A nanobody against a betaproteobacterial SH3 domain-containing protein

The starting design is a 126-residue nanobody that sits across the strands of an SH3 domain-containing protein from Betaproteobacteria, possibly one domain of a longer chain. None of these binders has been made or assayed, so all structures and binding effects are predictions.

Target: MIVSIDFSLFSSPTKAYGNVTGDICIDGSVQVGDDVRILQPEEGDWFTGSLKVISISKIPGDSKLLIGLQDVVTRTPEDAARLCFRFKREIGWFCDVYD

Starting design: QVQLVESGGGLVQAGGSLRLSCAASGRTSDLWAFGWFRQAQGKEREFVATIKTRGGLPYYTNSVKGRFTISRDDATNTVYLQMNSLKPEDTAIYYCAAKLFVPGRSLVKPENYDYWGQGTQVTVSS

Co-folded model of the target and the binder:
């Protein structure tokens, strides 16, 4: 099924970097606590490529579910920027980068 | 379907504090995020702070980081903006806003917000 996803991206434990949204195809059903693979990890990458489902809700006026994924905390702003680039380039997702 | 009512604005000396409140009523279960925006005389409405209804860390425009805190009380559907160390540059009409989820739309742009309060004036004297 096609679902919408949403999660925040942090460049440190206390500093928001942006918000990520997009659509993904999930095989079968989804439950809170499931791991969803969103990206293939690169060698030496700290990011596993999977995020846990935190919430499931309806989108008003849309048949798709909204899946809230675990927020991502990177170690540096450079890591956050690199990850956003991959989301855009490899998946076509929107990265709402904050100033 | 959603009404937002701000309160708590007023006149304050520089260095002082104010707390703005925004009471949300109506069909609030569909809301995805709340935001505070402000508009100084002769300027465009600008983003101040946002918080998602599902939780997480809030986000602030750079000029208010460390001075302003957005918070939300889920039980009362009320959003707050605690404003400390106020400066004359913070003088503006402050607006509470709320939005539905739409993928690919920014949390920091006023045109993406669906519901707006009437605004409350904050004036900081030097």
């Amino acid at each position: 099924m096609i679902v919408s996803i949403d999660f925040s991206l942090f460049s440190s434990p206390t500093k928001a970097y942006g918000n990520v949204t997009g659509d993904i195809c999930i095989d079968g059903s989804v439950q809170v606590g499931d791991d969803v693979r969103i990206l293939q990890p690169e060698e030496g990458d700290w990011f596993t490529g999977s995020l846990k489902v935190i919430s499931i809700s309806k989108i008003p006026g849309d048949s798709k579910l909204l899946i809230g994924l675990q927020d991502v905390v990177t170690r540096t702003p450079e890591d956050a920027a690199r990850l956003c680039f991959r989301f855009k380039r490899e998946i076509g997702w929107f990265c709402d980068v904050y100033d | 379907q959603v009404q937002l009512v701000e309160s708590g604005g007023g006149l304050v000396q520089a260095g002082g504090s104010l707390r703005l409140s925004c009471a949300a009523s109506g069909r609030t279960s569909d809301l995805w995020a709340f935001g505070w925006f402000r508009q100084a005389q002769g300027k465009e409405r600008e983003f101040v702070a946002t918080i998602k209804t599902r939780g997480g860390l809030p986000y602030y425009t750079n000029s208010v980081k460390g001075r302003f805190t957005i918070s939300r009380d889920d039980a009362t559907n009320t959003v707050y903006l605690q404003m400390n160390s106020l400066k004359p540059e913070d003088t503006a009409i402050y607006y509470c806003a709320a939005k539905l989820f739409v993928p690919g739309r920014s949390l920091v742009k006023p045109e993406n917000y669906d519901y707006w309060g009437q605004g409350t004036q904050v004036t900081v004297s030097s």

Numbering is sequential along each chain and follows no antibody scheme. Binder CDR1 rests on target Pro60, Asp6 and Thr21. CDR2 meets target Asp6, Asp71 and the surface around Phe10, while CDR3 stretches from target Ile59 and Leu66 to Asp96 and Tyr98. All mutations are in the binder, and each variant is compared with the parent, the best design so far.

The first variant is p.Gly56Asn, at a CDR2 glycine that only grazes target Asp71. Predicted call: does essentially nothing to binding. The asparagine finds no lasting partner, which probably explains the indifference, and the parent stays.

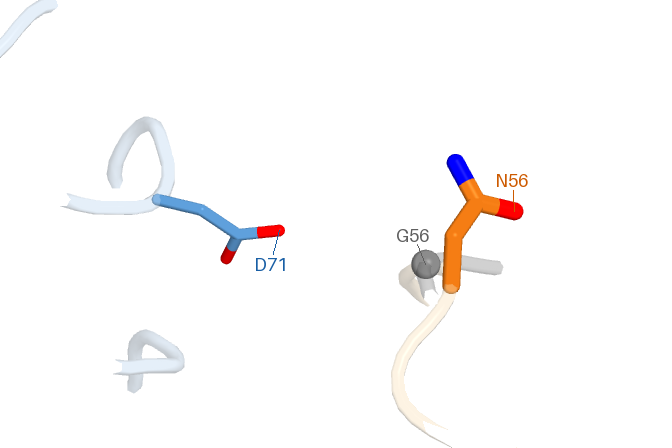
Binder p.Gly56Asn near target Asp71, with the old side chain gray, the new one orange and target residues blue. Here and below, any dashes link polar atoms that lie close in one sampled model; the discussion ignores those that don't recur across predictions.

In p.Leu57Arg/p.Arg105Thr, the original CDR2 leucine packs against target Phe10 and Thr14, and the CDR3 arginine brushes target Phe94. Put simply, the pair is predicted to make the binder stick more tightly. Arg57 keeps the Phe10 packing and hydrogen-bonds to the backbone of target Pro13, while Thr105 lightly touches target Phe94 and Asp96. Binder Arg54 gains packing on target Gly68, and binder Tyr59 loses its bond to the target Asp99 backbone. Arginine may suit position 57 because its stem can cover a ring while its tip donates hydrogen bonds, but neither mutation can be credited alone. Both carry forward.

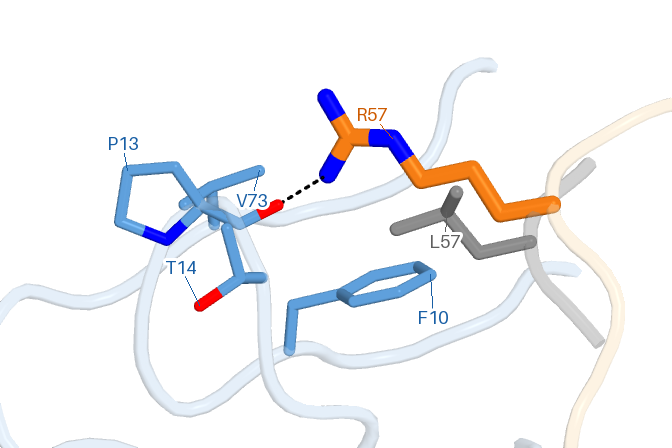
Binder p.Leu57Arg with target Phe10, Pro13, Thr14 and Val73.

The mutation p.Thr105Lys replaces that threonine at the edge of target Phe94 and Asp96. This variant is predicted to bind more weakly than the parent. Lysine only skims Phe94. Despite new hydrogen bonds from CDR2, binder Arg54 loses its salt bridge to target Asp6 and binder Trp32 leaves target Thr21, so the cost may be indirect. Thr105 stays.

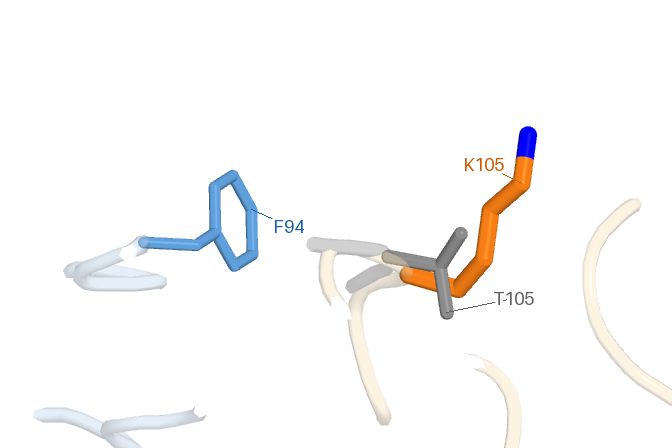
Binder p.Thr105Lys beside target Phe94.

Next is p.Arg54Asp, at a CDR2 arginine that forms salt bridges with target Asp6 and Asp71 and packs on target Ser55 and Gly68. Predicted call: reduces binding. The aspartate hydrogen-bonds to Ser55 but puts a negative charge near Asp6. Repulsion and the lost ion pairs likely outweigh a new salt bridge from binder Arg57 to Asp71. The parent keeps Arg54.

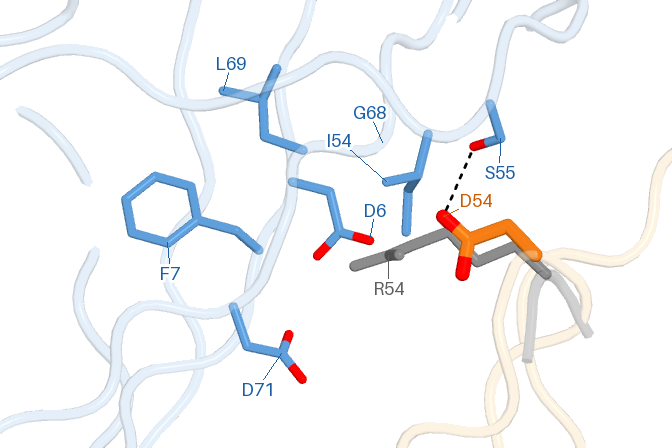
Binder p.Arg54Asp among target Asp6, Ser55, Gly68 and Asp71.

With p.Thr105Arg/p.Pro110Ala, the threonine bordering target Phe94 and Asp96 changes along with a CDR3 proline that has no stable target contact. The modelled result is a binder that sticks less tightly. Arg105 just reaches Phe94, Ala110 stays clear, and binder Arg54 loses its salt bridges to target Asp6 and Asp71. The echo of the lysine variant suggests that long cations fit poorly at 105, although removing proline could also loosen the loop. Neither is kept.

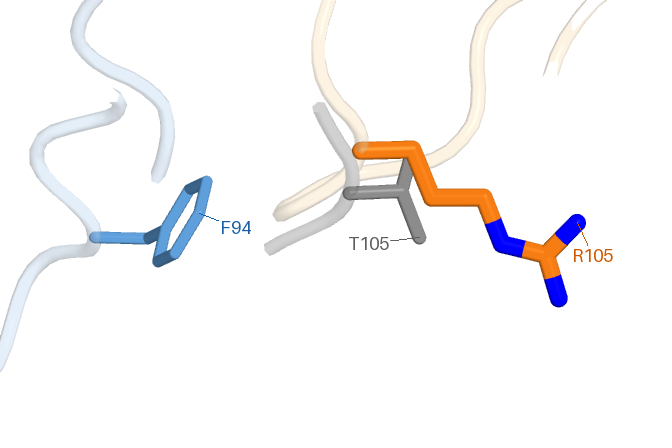
Binder p.Thr105Arg beside target Phe94.

The CDR3 leucine replaced in p.Leu100Ile makes only glancing contact with target Pro60. Binding is expected to be on par with the parent. Isoleucine touches Pro60 just as lightly, so the change in branching seems to matter little. Leu100 remains.

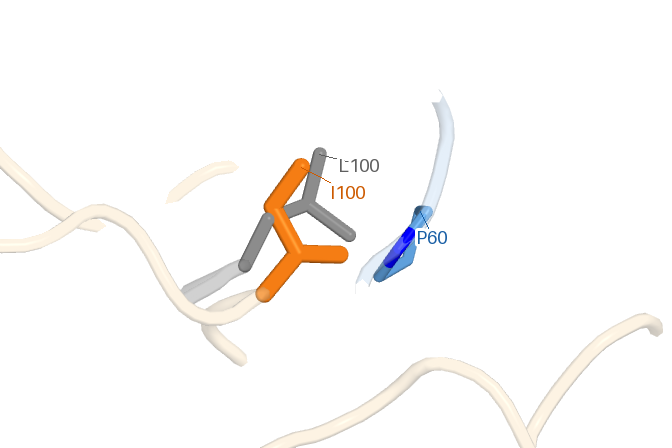
Binder p.Leu100Ile near target Pro60.

The variant p.Tyr59Ser removes a CDR2 ring that packs on target Ala16 and Tyr98. Predicted call: enhances binding. Serine barely reaches those residues or target Phe10, but the backbone of binder Arg57 gains a hydrogen bond to target Asp71. The smaller side chain may let CDR2 settle better, though that bond also appears in the rejected p.Thr105Lys variant and cannot be the whole explanation. Ser59 joins the parent.

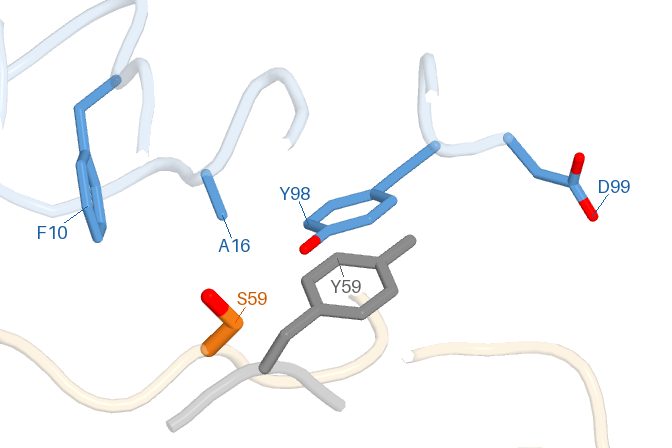
Binder p.Tyr59Ser with target Phe10, Ala16, Tyr98 and Asp99.

In p.Asp30Asn/p.Lys52His, the CDR1 aspartate rests on target Pro60. The CDR2 lysine packs against target Asp6, forms a salt bridge with it, and hydrogen-bonds to target Ser8 and Asn19. In short, this binder is predicted to stick far less tightly. Asn30 keeps the Pro60 contact, but His52 only brushes the lysine's partners, and binder Arg54 shifts toward Asp6 and Ser8. Histidine, shorter and mostly neutral, is the likelier cause, though the pair does not isolate it. Both are dropped.

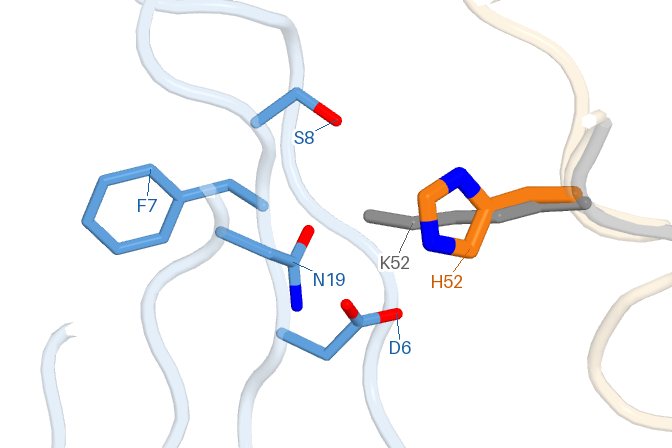
Binder p.Lys52His with target Asp6, Phe7, Ser8 and Asn19.

The pair p.Asp30Tyr/p.Arg57Val alters the same aspartate on target Pro60, plus the arginine that packs on target Phe10 and bonds to target Pro13 and Asp71. It is expected to show weaker binding than the parent. Tyr30 still lies on Pro60 and Val57 on Phe10, but the hydrogen bonds at 57 disappear. Valine has no polar tip to offer Pro13, which may account for the loss, although the tyrosine could contribute. The parent is unchanged.

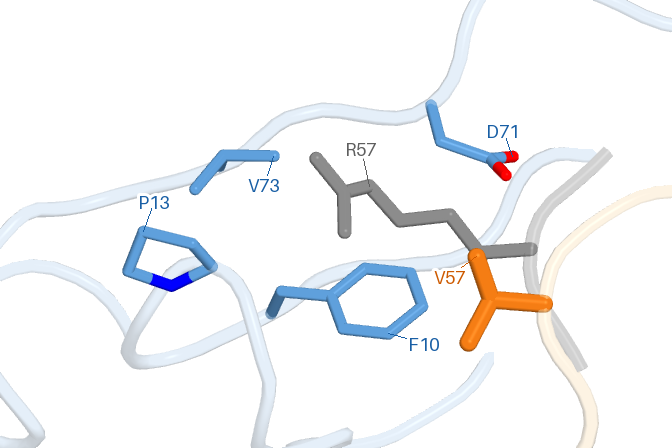
Binder p.Arg57Val with target Phe10, Pro13, Asp71 and Val73.

On its own, p.Lys52Ala trims away the side chain that links target Asp6, Ser8 and Asn19. Predicted call: greatly reduces binding. The model finds no reliable placement for this binder, so there are no new contacts to read. A methyl group supplies neither charge nor hydrogen bonds, and the result suggests that Lys52 anchors the interface. The lysine stays.

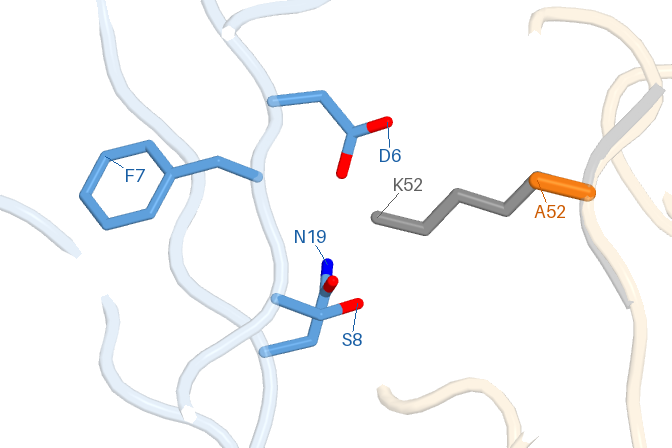
Binder p.Lys52Ala laid onto the parent's pose, with target Asp6, Phe7, Ser8 and Asn19.

The mutation p.Lys52Ile puts a branched hydrocarbon at the same spot among target Asp6, Ser8 and Asn19. Put simply, the computed grip on the target becomes much weaker. Isoleucine packs on Asn19 without any polar bond, and binder Arg57 loses its bonds to target Pro13 and Asp71. Hydrophobic bulk apparently cannot stand in for a charged donor here, and the variant is set aside.

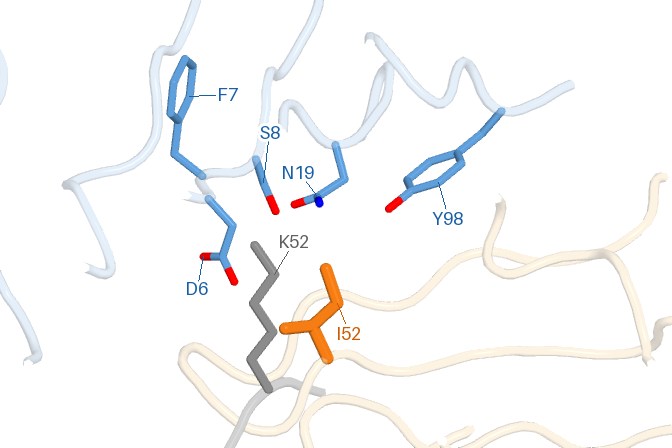
Binder p.Lys52Ile with target Asp6, Phe7, Ser8, Asn19 and Tyr98.

In p.Lys52Arg/p.Val108Thr, the lysine bonded to target Asp6, Ser8 and Asn19 changes together with a CDR3 valine that packs on target Tyr98. The variant is predicted to bind far more weakly than the parent. Arg52 retains the polar bonds and adds a salt bridge to target Asp71, but no longer packs on Asp6, and binder Arg57 loses its Asp71 bond. Thr108 barely meets Tyr98. The contacts do not readily explain so large a drop; the broader arginine tip, the more polar threonine or both could be responsible. Neither carries forward.

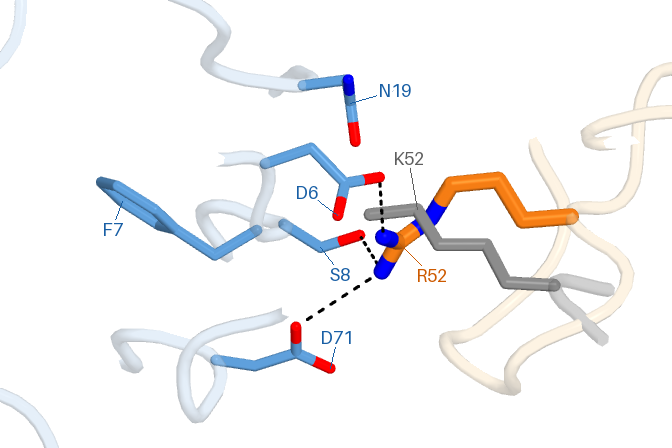
Binder p.Lys52Arg with target Asp6, Ser8, Asn19 and Asp71.

The variant p.Arg57Asp reverses the charge of the residue that lies on target Phe10 and bonds to target Pro13 and Asp71. Predicted call: reduces binding. Aspartate still packs on Phe10 but, like valine, loses the hydrogen bonds. A short carboxylate cannot donate to a backbone carbonyl and may be unwelcome near Asp71. This single change supports a real role for Arg57, which is retained.

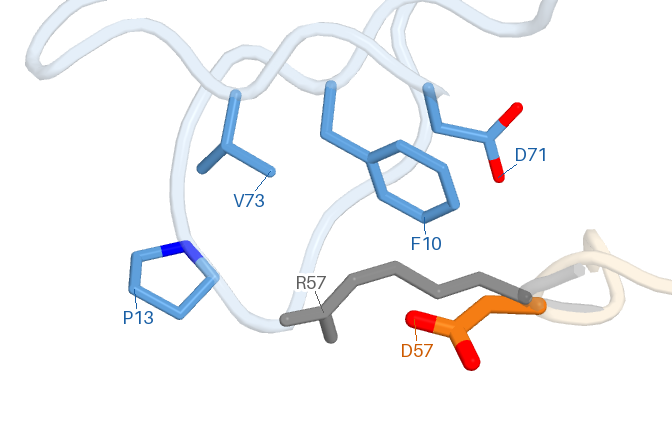
Binder p.Arg57Asp with target Phe10, Pro13, Asp71 and Val73.

The pair p.Lys52Thr/p.Leu100Lys replaces the lysine at target Asp6, Ser8 and Asn19 and the leucine skimming target Pro60. The prediction is a binder that sticks far less tightly. No trustworthy binding pose emerges. Threonine is short and uncharged, so it plausibly fails as alanine does, but the effect of Lys100 cannot be separated. The parent stands.

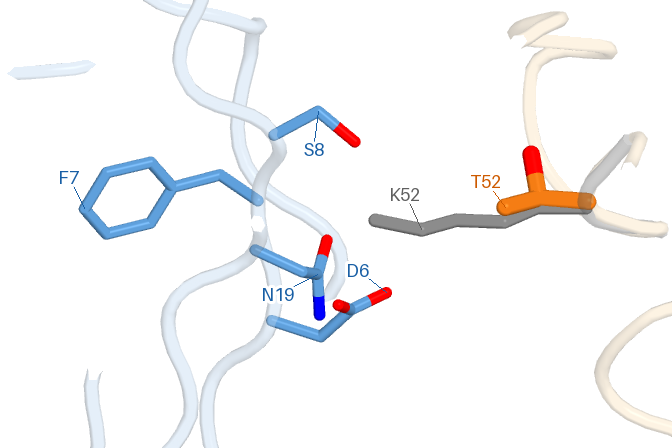
Binder p.Lys52Thr laid onto the parent's pose, with target Asp6, Phe7, Ser8 and Asn19.

With p.Gly104Arg, a side chain is added to a CDR3 glycine whose backbone hydrogen-bonds to target Thr21. This variant is expected to show stronger binding than the parent. Arg104 preserves that bond and packs on target Phe94, although binder Trp32 loses its Thr21 packing. The long side chain probably helps by covering aromatic surface that position 105 only grazes. Arg104 enters the parent.

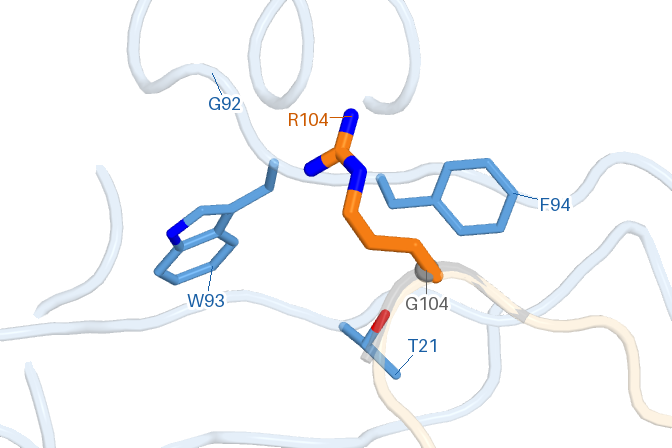
Binder p.Gly104Arg with target Thr21, Gly92, Trp93 and Phe94.

In p.Arg54Asn/p.Phe101Asp, the arginine now packs on target Ser55 and Ser57 and hydrogen-bonds to the latter, while the CDR3 phenylalanine nestles among target Ser4, Thr21, Ile59 and Leu66. Predicted call: greatly reduces binding. Asn54 hydrogen-bonds to target Asp6, and Asp101 packs only on target Pro60. Trading an aromatic ring for a charge at a largely hydrophobic patch is probably costly, but the loss of Arg54 may share the blame. Both are discarded.

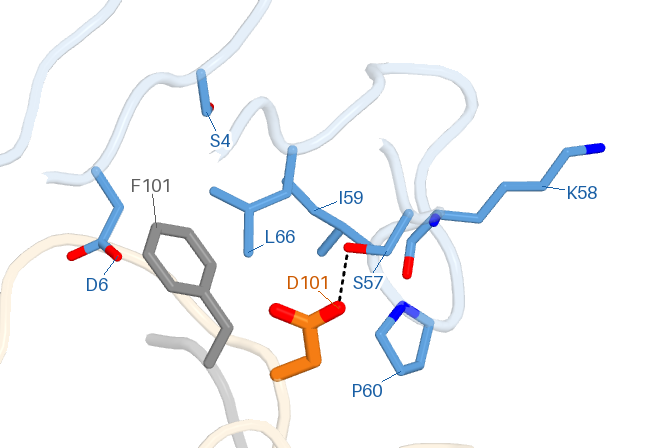
Binder p.Phe101Asp with target Ser4, Ile59, Pro60 and Leu66.

The best design overall is p.Leu57Arg/p.Tyr59Ser/p.Gly104Arg/p.Arg105Thr. It is predicted to bind far better than the starting design, and its interface is modelled with confidence.

Final design: QVQLVESGGGLVQAGGSLRLSCAASGRTSDLWAFGWFRQAQGKEREFVATIKTRGGRPSYTNSVKGRFTISRDDATNTVYLQMNSLKPEDTAIYYCAAKLFVPRTSLVKPENYDYWGQGTQVTVSS

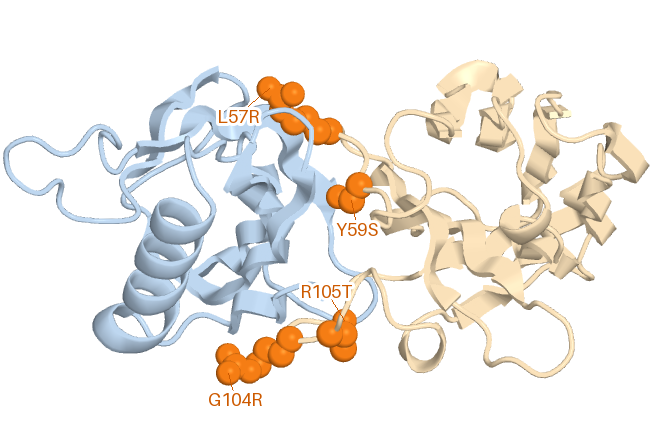
The whole final complex, with the target pale blue, the binder pale orange and side chains that differ from the start as orange spheres.

Against this target, the predictions favor above all a lysine at binder position 52, placing a slim, positive donor among target Asp6, Ser8 and Asn19. Every variant that replaces it fares far worse, even the one carrying arginine. They also favor arginine at binder 54 on this acidic face, arginine at 57 to cover target Phe10 and reach the Pro13 backbone, and a small serine at 59.

In CDR3, the predictions favor arginine at 104 against target Phe94 and threonine rather than a long cation at 105. Binder Phe101 on the target Ile59 and Leu66 patch and binder Val108 on target Tyr98 look worth keeping hydrophobic, though each is changed only in a pair. Binder Trp32 and Ser106 retain their hydrogen bonds to target Asp6 and Asp96, while the conservative changes at binder 56 and 100 offer little. The main things to avoid are replacing Lys52 and putting negative charge at binder 54 or 57.